# Reshaping a minibinder against thiol-disulphide oxidoreductase DCC

The starting design is a 75-residue, three-helix minibinder lying against a largely helical face of thiol-disulphide oxidoreductase DCC from Magnetospirillum.

Target sequence: MTESSPVSVYYDGACPVCSREIEAYRRLTPEEAVRWVDVSSCSADELGEGLDRTQALGVFHLRDASGQVLSGVDAFIALWARVPGLGLAARLAALPPSRFILEVGYRVFLRVRPLWRKGR

Starting design: MLLYFMLAAAGMSPEEFAEFSFAILHADEYDDEDGREIAPQFARKMEALVEGDEEEARRALERMRRILEERRRRQ

Co-folded model of the target and the binder:
């Protein structure tokens, strides 16, 4: 068996900062390596098992090749492991002190994210 | 997200990063007016970086620093 399942990345395409960052990863990543799912516009079928739209809009998610759904910083670390040139960064980020700092940063991001969704 | 957060945090001292992060994360929980004023400026800094507007990103950081300086004076 030579086929492998790509990982799936679930991101909020309506978030301008989120979209811009995902576009940067997509430019670096072979098309067949990752399935990029924009949760703001995807169908419910595209979410797969164990994930609904509310969860996927609330926090960044990644489904690995085994079907396991990762969220938050763990999802980012898993994504970085699959982006060419970021493998060492992913390994360093997974160490407990690094991971803790990223957790703080991601919580700050989540706290400020609603401020970009201003009424218009 | 994490990339643009790290870019927005670039240029902050570790002490500033900790102070901004604490104020932002605890603004609603502790009814912290300074945290509620800092959060929109951090959001604006990130937004400006996405747009490539380095001047606005720098102005946002300066506004964040002014809020902290005024906080210190009240203590």
């Amino acid at each position: 068996m030579t086929e492998s399942s790509p990982v799936s990345v679930y991101y909020d395409g309506a978030c301008p900062v989120c979209s811009r960052e995902i576009e940067a990863y997509r430019r670096l990543t072979p098309e067949e390596a990752v399935r990029w799912v924009d949760v703001s516009s995807c169908s419910a079928d595209e979410l797969g098992e164990g994930l609904d739209r509310t969860q996927a809009l609330g926090v960044f998610h990644l489904r690995d090749a085994s079907g396991q759904v990762l969220s938050g910083v763990d999802a980012f670390i898993a994504l970085w492991a699959r982006v060419p040139g970021l493998g060492l960064a992913a390994r360093l980020a997974a160490l407990p002190p690094s991971r803790f700092i990223l957790e703080v940063g991601y919580r700050v991001f989540l706290r400020v994210r609603p401020l970009w969704r201003k009424g218009r | 997200m994490l990339l643009y957060f790290m870019l927005a945090a670039a240029g902050m001292s570790p002490e500033e990063f900790a102070e901004f992060s604490f104020a932002i994360l605890h603004a609603d929980e502790y009814d912290d007016e300074d945290g509620r004023e800092i959060a929109p400026q951090f959001a604006r800094k990130m937004e400006a970086l996405v747009e490539g507007d380095e001047e606005e990103a720098r102005r946002a950081l300066e506004r964040m620093r002014r809020i902290l300086e005024e906080r210190r004076r009240r203590q």

The binder's N-terminus and first helix sit against the target's Glu21, Phe76 and Trp80. Its second helix crosses the target's Val108 and Arg111, and its third reaches Leu115 and Trp116.

All structures and binding effects here come from computation, not experiment. Each variant is compared with the template, the best design so far. Mutated residues always belong to the binder, and the residues they touch to the target.

## 1. Position 4

Q: What does alanine do in place of Tyr4, which packs against Val17, Arg20 and Glu21?

A: Predicted binding is about the same, so the template stays. Ala4 loses the packing but keeps a backbone hydrogen bond to Glu21, and the binder's Ala43 gains contact with Val112. The ring appears dispensable.

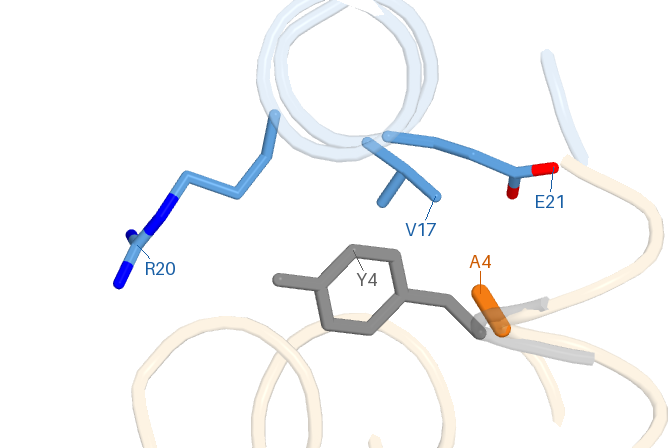
Alanine in place of Tyr4 near Val17, Arg20 and Glu21, with the old side chain gray, the new one orange and target residues blue. The close-ups each come from a single predicted structure, whose polar contacts are dashed; only those that persist from model to model count as bonds in the text.

## 2. Position 40

Q: Pro40, in the third helix, rests on Leu115. What happens with alanine there?

A: The variant is predicted to bind more tightly and becomes the template. Ala40 only grazes Leu115, so added contact is not the explanation. Alanine may simply suit the helix better, since proline lacks a backbone NH for hydrogen bonding.

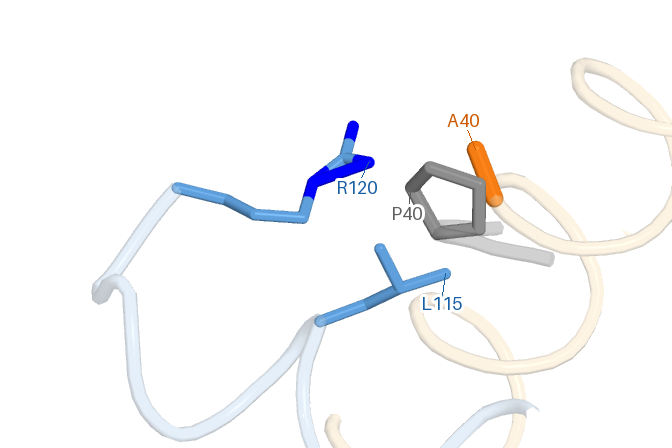
Alanine in place of Pro40, with the target's Leu115 and Arg120.

## 3. Positions 42 and 51

Q: How about methionine in place of Phe42, which contacts Val108, and aspartate in place of Glu51, which has no lasting target contact?

A: The prediction hardly moves, and neither mutation is kept. Met42 gives up Val108 and just brushes Val112, while Asp51 finds no stable partner.

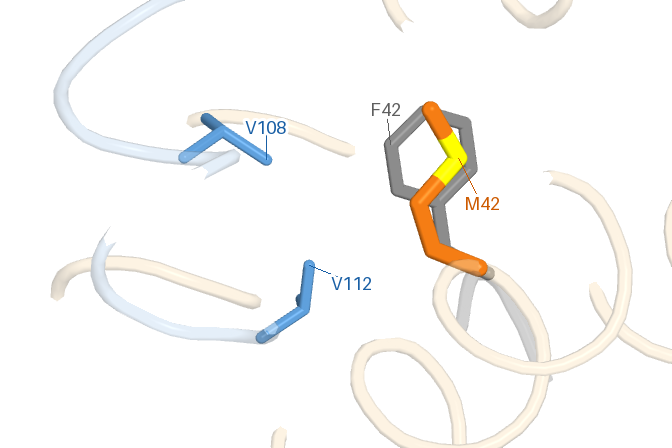
Methionine in place of Phe42, with the target's Val108 and Val112.

## 4. Positions 5 and 36

Q: Phe5 lies on Gly105 and Val108, and Arg36 grazes Arg111. What if they become asparagine and serine, respectively?

A: Modelled binding stays level, as does the template. Asn5 packs against Gly105 and hydrogen-bonds to its backbone, perhaps offsetting the lost Val108 contact. Ser36 still skims Arg111, and the binder's Phe17 loses Val104.

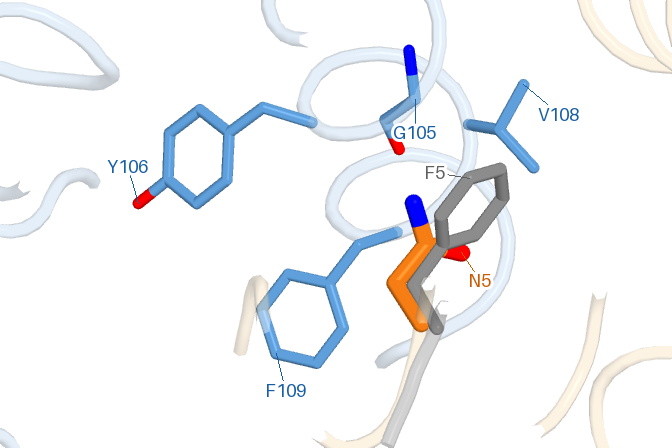
Asparagine in place of Phe5, with the target's Gly105, Tyr106, Val108 and Phe109.

## 5. Position 51

Q: Glu51 has no persistent partner on the target. What does aspartate do here by itself?

A: Predicted binding is essentially unchanged, and the mutation is dropped. The shorter acid makes no steady contact either.

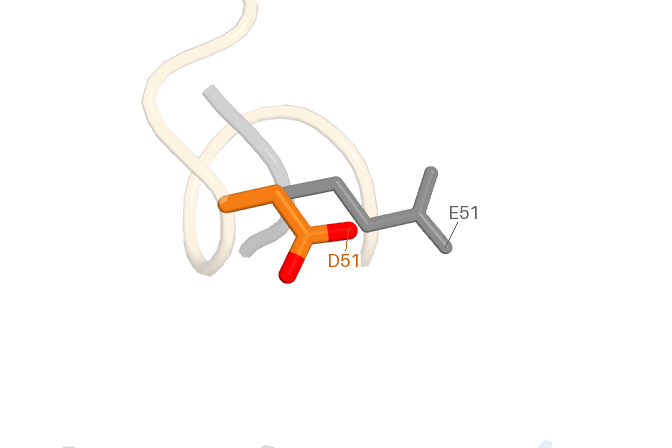
Aspartate in place of Glu51, with no target residue near enough to draw.

## 6. Positions 24 and 44

Q: What about asparagine in place of Ile24, which packs against Val108 and Arg111, plus lysine in place of Arg44, which has no regular contact?

A: This variant is predicted to bind far more weakly and is discarded. No reliable binding arrangement emerges, so new contacts cannot be read. A polar group against greasy Val108 is a plausible cause, but the mutations are not tested separately.

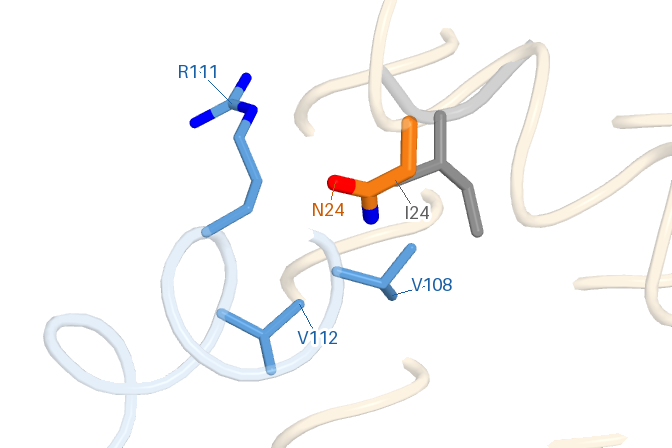
Asparagine in place of Ile24, with the target's Val108, Arg111 and Val112.

## 7. Positions 1 and 45

Q: Met1 touches Cys18, Phe60, Phe76 and Phe109, while Lys45 has no stable contact. What follows from glycine in place of Met1 and arginine in place of Lys45?

A: Tighter binding is predicted, and both mutations enter the template. Gly1 sheds the packing but retains the backbone hydrogen bond to Glu21, and Arg45 has no steady partner. The contacts do not explain the gain, and neither mutation can be credited alone.

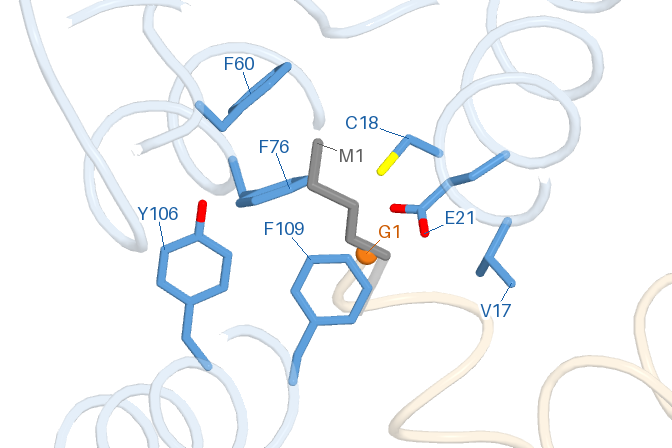
Glycine in place of Met1, with the target's Val17, Cys18, Glu21, Phe60, Phe76, Tyr106 and Phe109.

## 8. Position 3

Q: Leu3 leans on Glu21 and bonds to it through the backbone. How does aspartate fare there?

A: It is predicted to bind more weakly, so leucine stays. Asp3 keeps those contacts and adds a hydrogen bond to Tyr25, but brings a negative charge close to Glu21. Repulsion probably outweighs the new bond.

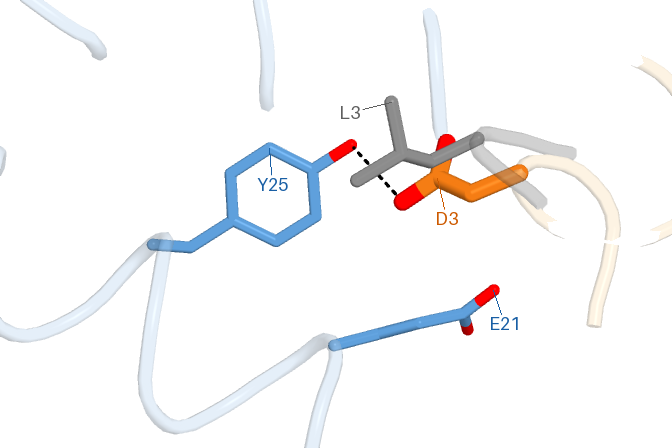
Aspartate in place of Leu3, with the target's Glu21 and Tyr25.

## 9. Position 4

Q: What does aspartate do in place of Tyr4, which lies against Val17, Arg20 and Glu21?

A: Predicted binding weakens, and the template stands. Asp4 forms a salt bridge with Arg20 but sits near the like-charged Glu21, which may cancel the benefit here. Elsewhere, the binder's Gly1 gains a backbone bond to Val17, its Val50 shifts from Val17 to Trp116, its Met6 leaves Trp80, and its Ala43 loses a backbone bond to Trp116.

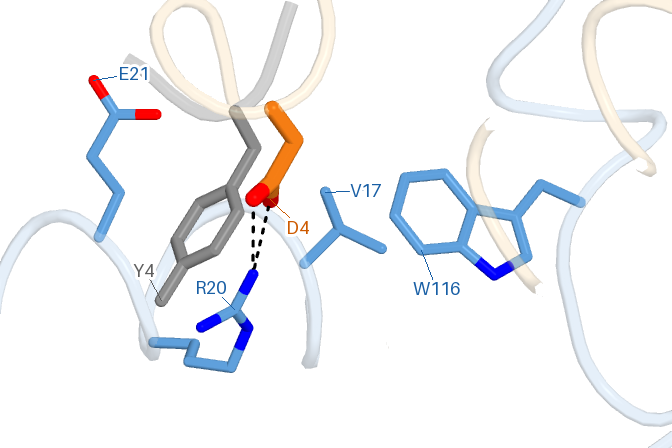
Aspartate in place of Tyr4, with the target's Val17, Arg20, Glu21 and Trp116.

## 10. Positions 5 and 24

Q: Phe5 covers Gly105 and Val108, and Ile24 meets Val108 and Arg111. What if they become leucine and methionine, respectively?

A: Predicted binding holds steady, and neither is adopted. Leu5 keeps the same partners and Met24 keeps only Val108, while the binder's Phe17 loses Ile101. Both replacements are hydrophobic, which probably suits Val108.

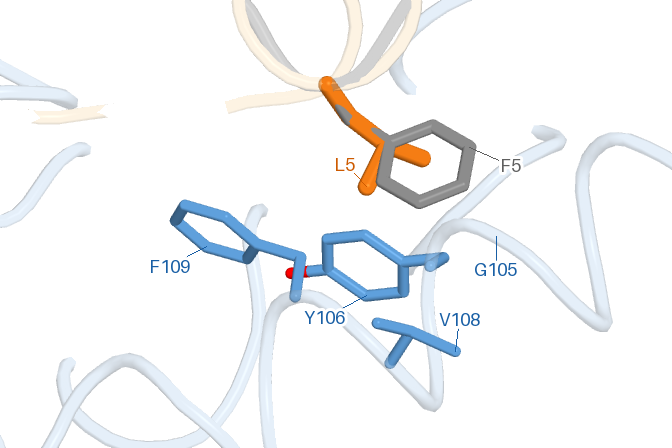
Leucine in place of Phe5, with the target's Gly105, Tyr106, Val108 and Phe109.

## 11. Position 42

Q: Phe42 now packs against both Val108 and Val112. What does tryptophan do in its place?

A: Much weaker binding is predicted, so phenylalanine remains. Trp42 touches only Val108. The binder's Phe5 gains Phe109, but its Met6 and Phe17 lose Trp80 and Ile101, and its Arg36 nears the like-charged Arg111. The larger ring may push the interface out of register.

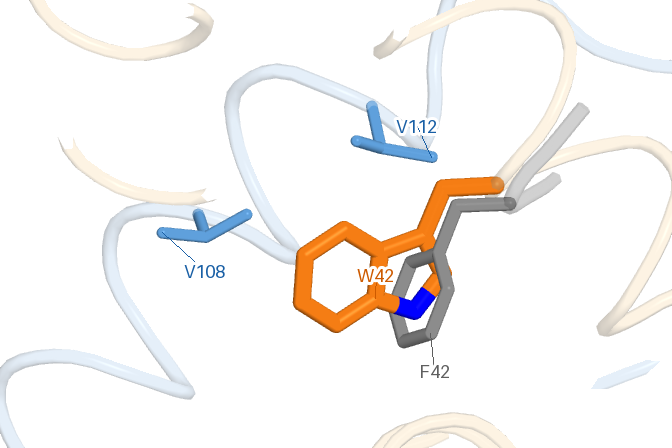
Tryptophan in place of Phe42, with the target's Val108 and Val112.

## 12. Positions 4 and 44

Q: What if aspartate replaces Tyr4, over Val17, Arg20 and Glu21, while glutamate replaces Arg44, which lacks a steady contact?

A: The pair is predicted to bind more weakly and is set aside. Asp4 again bridges to Arg20 beside Glu21, with much the same shifts elsewhere. Glu44 only brushes Lys118, apparently too little to compensate.

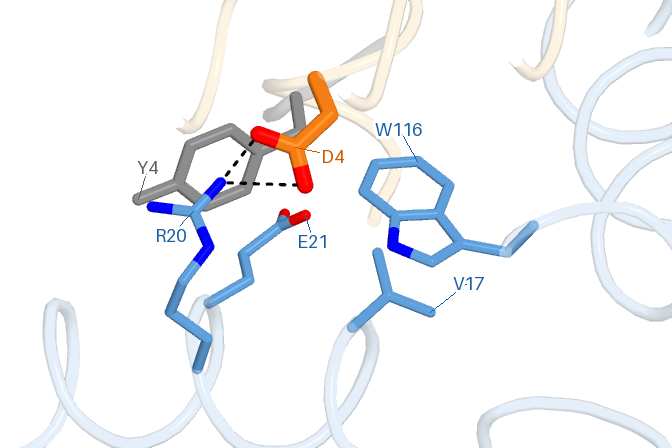
Aspartate in place of Tyr4, with the target's Val17, Arg20, Glu21 and Trp116.

## 13. Position 21

Q: The binder's Ser21 lightly touches Val104 and Val108. How does glutamate compare?

A: Modelled binding is weaker, and serine stays. The glutamate packs against both valines, while the binder's Phe17 loses Ile101. Holding a charge against a hydrophobic patch probably costs more than the packing returns.

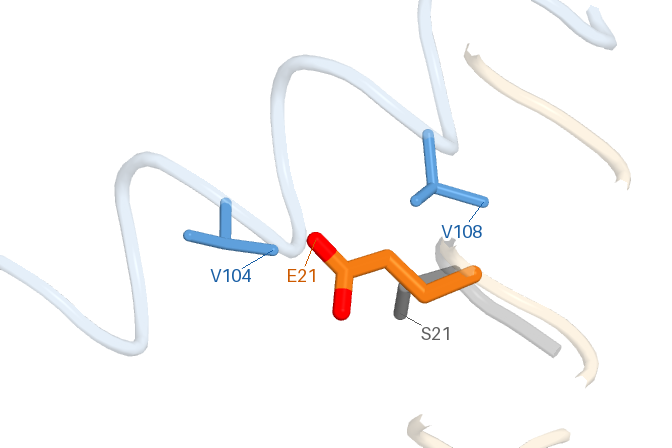
Glutamate in place of the binder's Ser21, with the target's Val104 and Val108.

## 14. Positions 31 and 40

Q: What about glycine in place of Asp31, a loop residue without lasting contacts, and proline in place of Ala40, which grazes Leu115?

A: The variant is predicted to bind more weakly and is not kept. Pro40 regains its packing on Leu115, and Gly31 has no steady contact. This fits the earlier preference for alanine, though glycine may contribute.

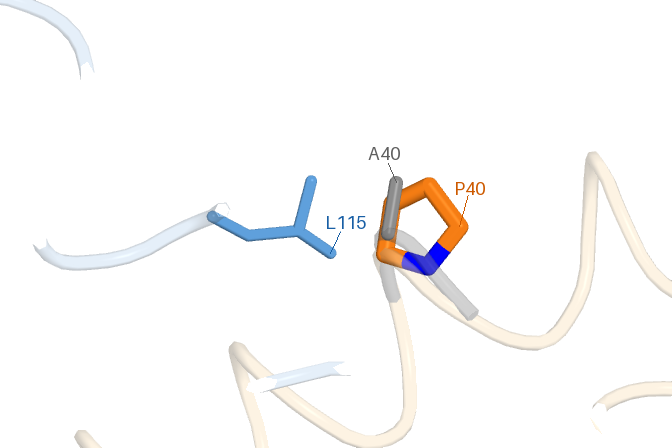
Proline in place of Ala40, with the target's Leu115.

## 15. Positions 4 and 40

Q: Tyr4 contacts Val17, Arg20 and Glu21, and Ala40 skims Leu115. What happens with aspartate and proline in their respective places?

A: Predicted binding falls sharply, leaving the template unchanged. Asp4 pairs with Arg20 near Glu21, and Pro40 rests on Leu115. The binder's Ala43 gains Val112, but its Met6 and Val50 lose Trp80 and Val17. The costs seen earlier for these mutations seem to add up.

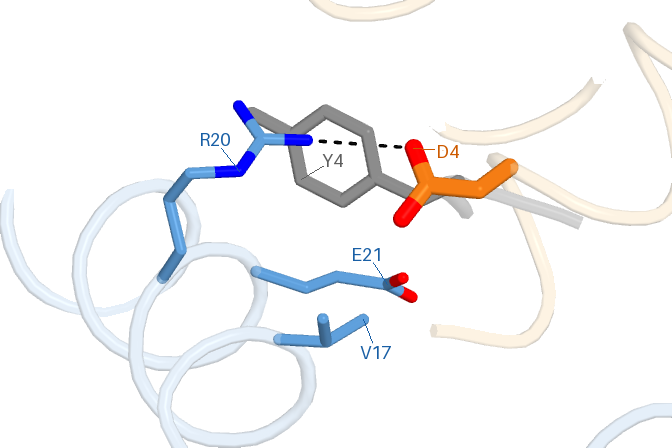
Aspartate in place of Tyr4, with the target's Val17, Arg20 and Glu21.

## 16. Positions 4, 42 and 51

Q: Tyr4 lies on Val17, Arg20 and Glu21, Phe42 meets Val108 and Val112, and Glu51 has no stable partner. What if they become aspartate, methionine and aspartate, respectively?

A: This variant is predicted to bind far more tightly and becomes the template. Asp4 bridges to Arg20, still near Glu21. Met42 packs on Val112, and Asp51 now forms a salt bridge with Arg117. The binder's Leu3 gains Tyr25 and Trp80 and its Gly1 bonds to the Val17 backbone, although the losses seen with Asp4 alone recur.

Asp4 alone weakened predicted binding, and the other two were neutral on an earlier template, so the gain seems to depend on the combination. Perhaps flexible Met42 lets the binder settle where both salt bridges can form.

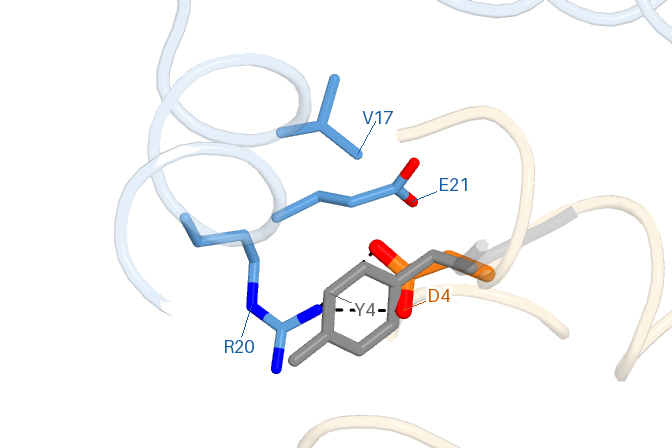
Aspartate in place of Tyr4, with the target's Val17, Arg20 and Glu21.

## The best design

Variant 16 is the best overall, carrying Gly1, Asp4, Ala40, Met42, Arg45 and Asp51. It is predicted to bind far more tightly than the starting design, with a confidently modelled interface.

Final sequence: GLLDFMLAAAGMSPEEFAEFSFAILHADEYDDEDGREIAAQMARRMEALVDGDEEEARRALERMRRILEERRRRQ

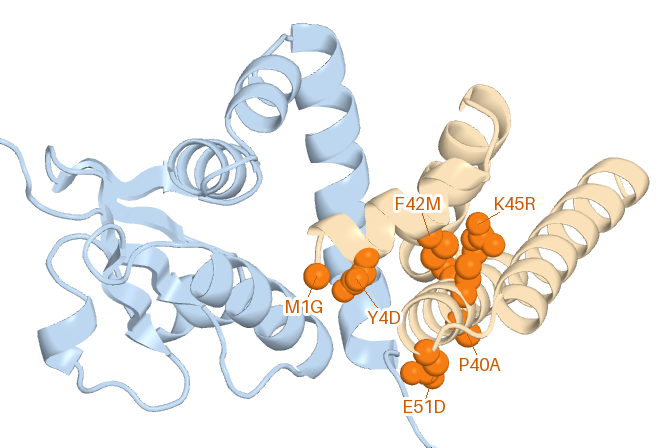
The final complex, with the target pale blue, the binder pale orange and side chains that differ from the start as orange spheres.

## What this target wants

The predictions favor a hydrophobic center. The binder's Leu2 and Leu3 cover the target's Trp80, its Phe5, Ile24 and Leu25 gather around Val108, and its Met46 and Val50 meet Trp116. Position 5 tolerates some variety, while position 24 appears to need a nonpolar side chain.

At the N-terminus, the models retain backbone hydrogen bonds to the target's Glu21, and glycine suffices at position 1. Around the rim, they favor acids facing target arginines: Asp4 with Arg20, Asp28 with Arg111, Glu47 with Arg120 and Asp51 with Arg117. Asp4, however, pays off only alongside Met42 and Asp51.

The predictions argue against acids at binder positions 3 and 21, proline rather than alanine at 40, and anything as bulky as tryptophan at 42.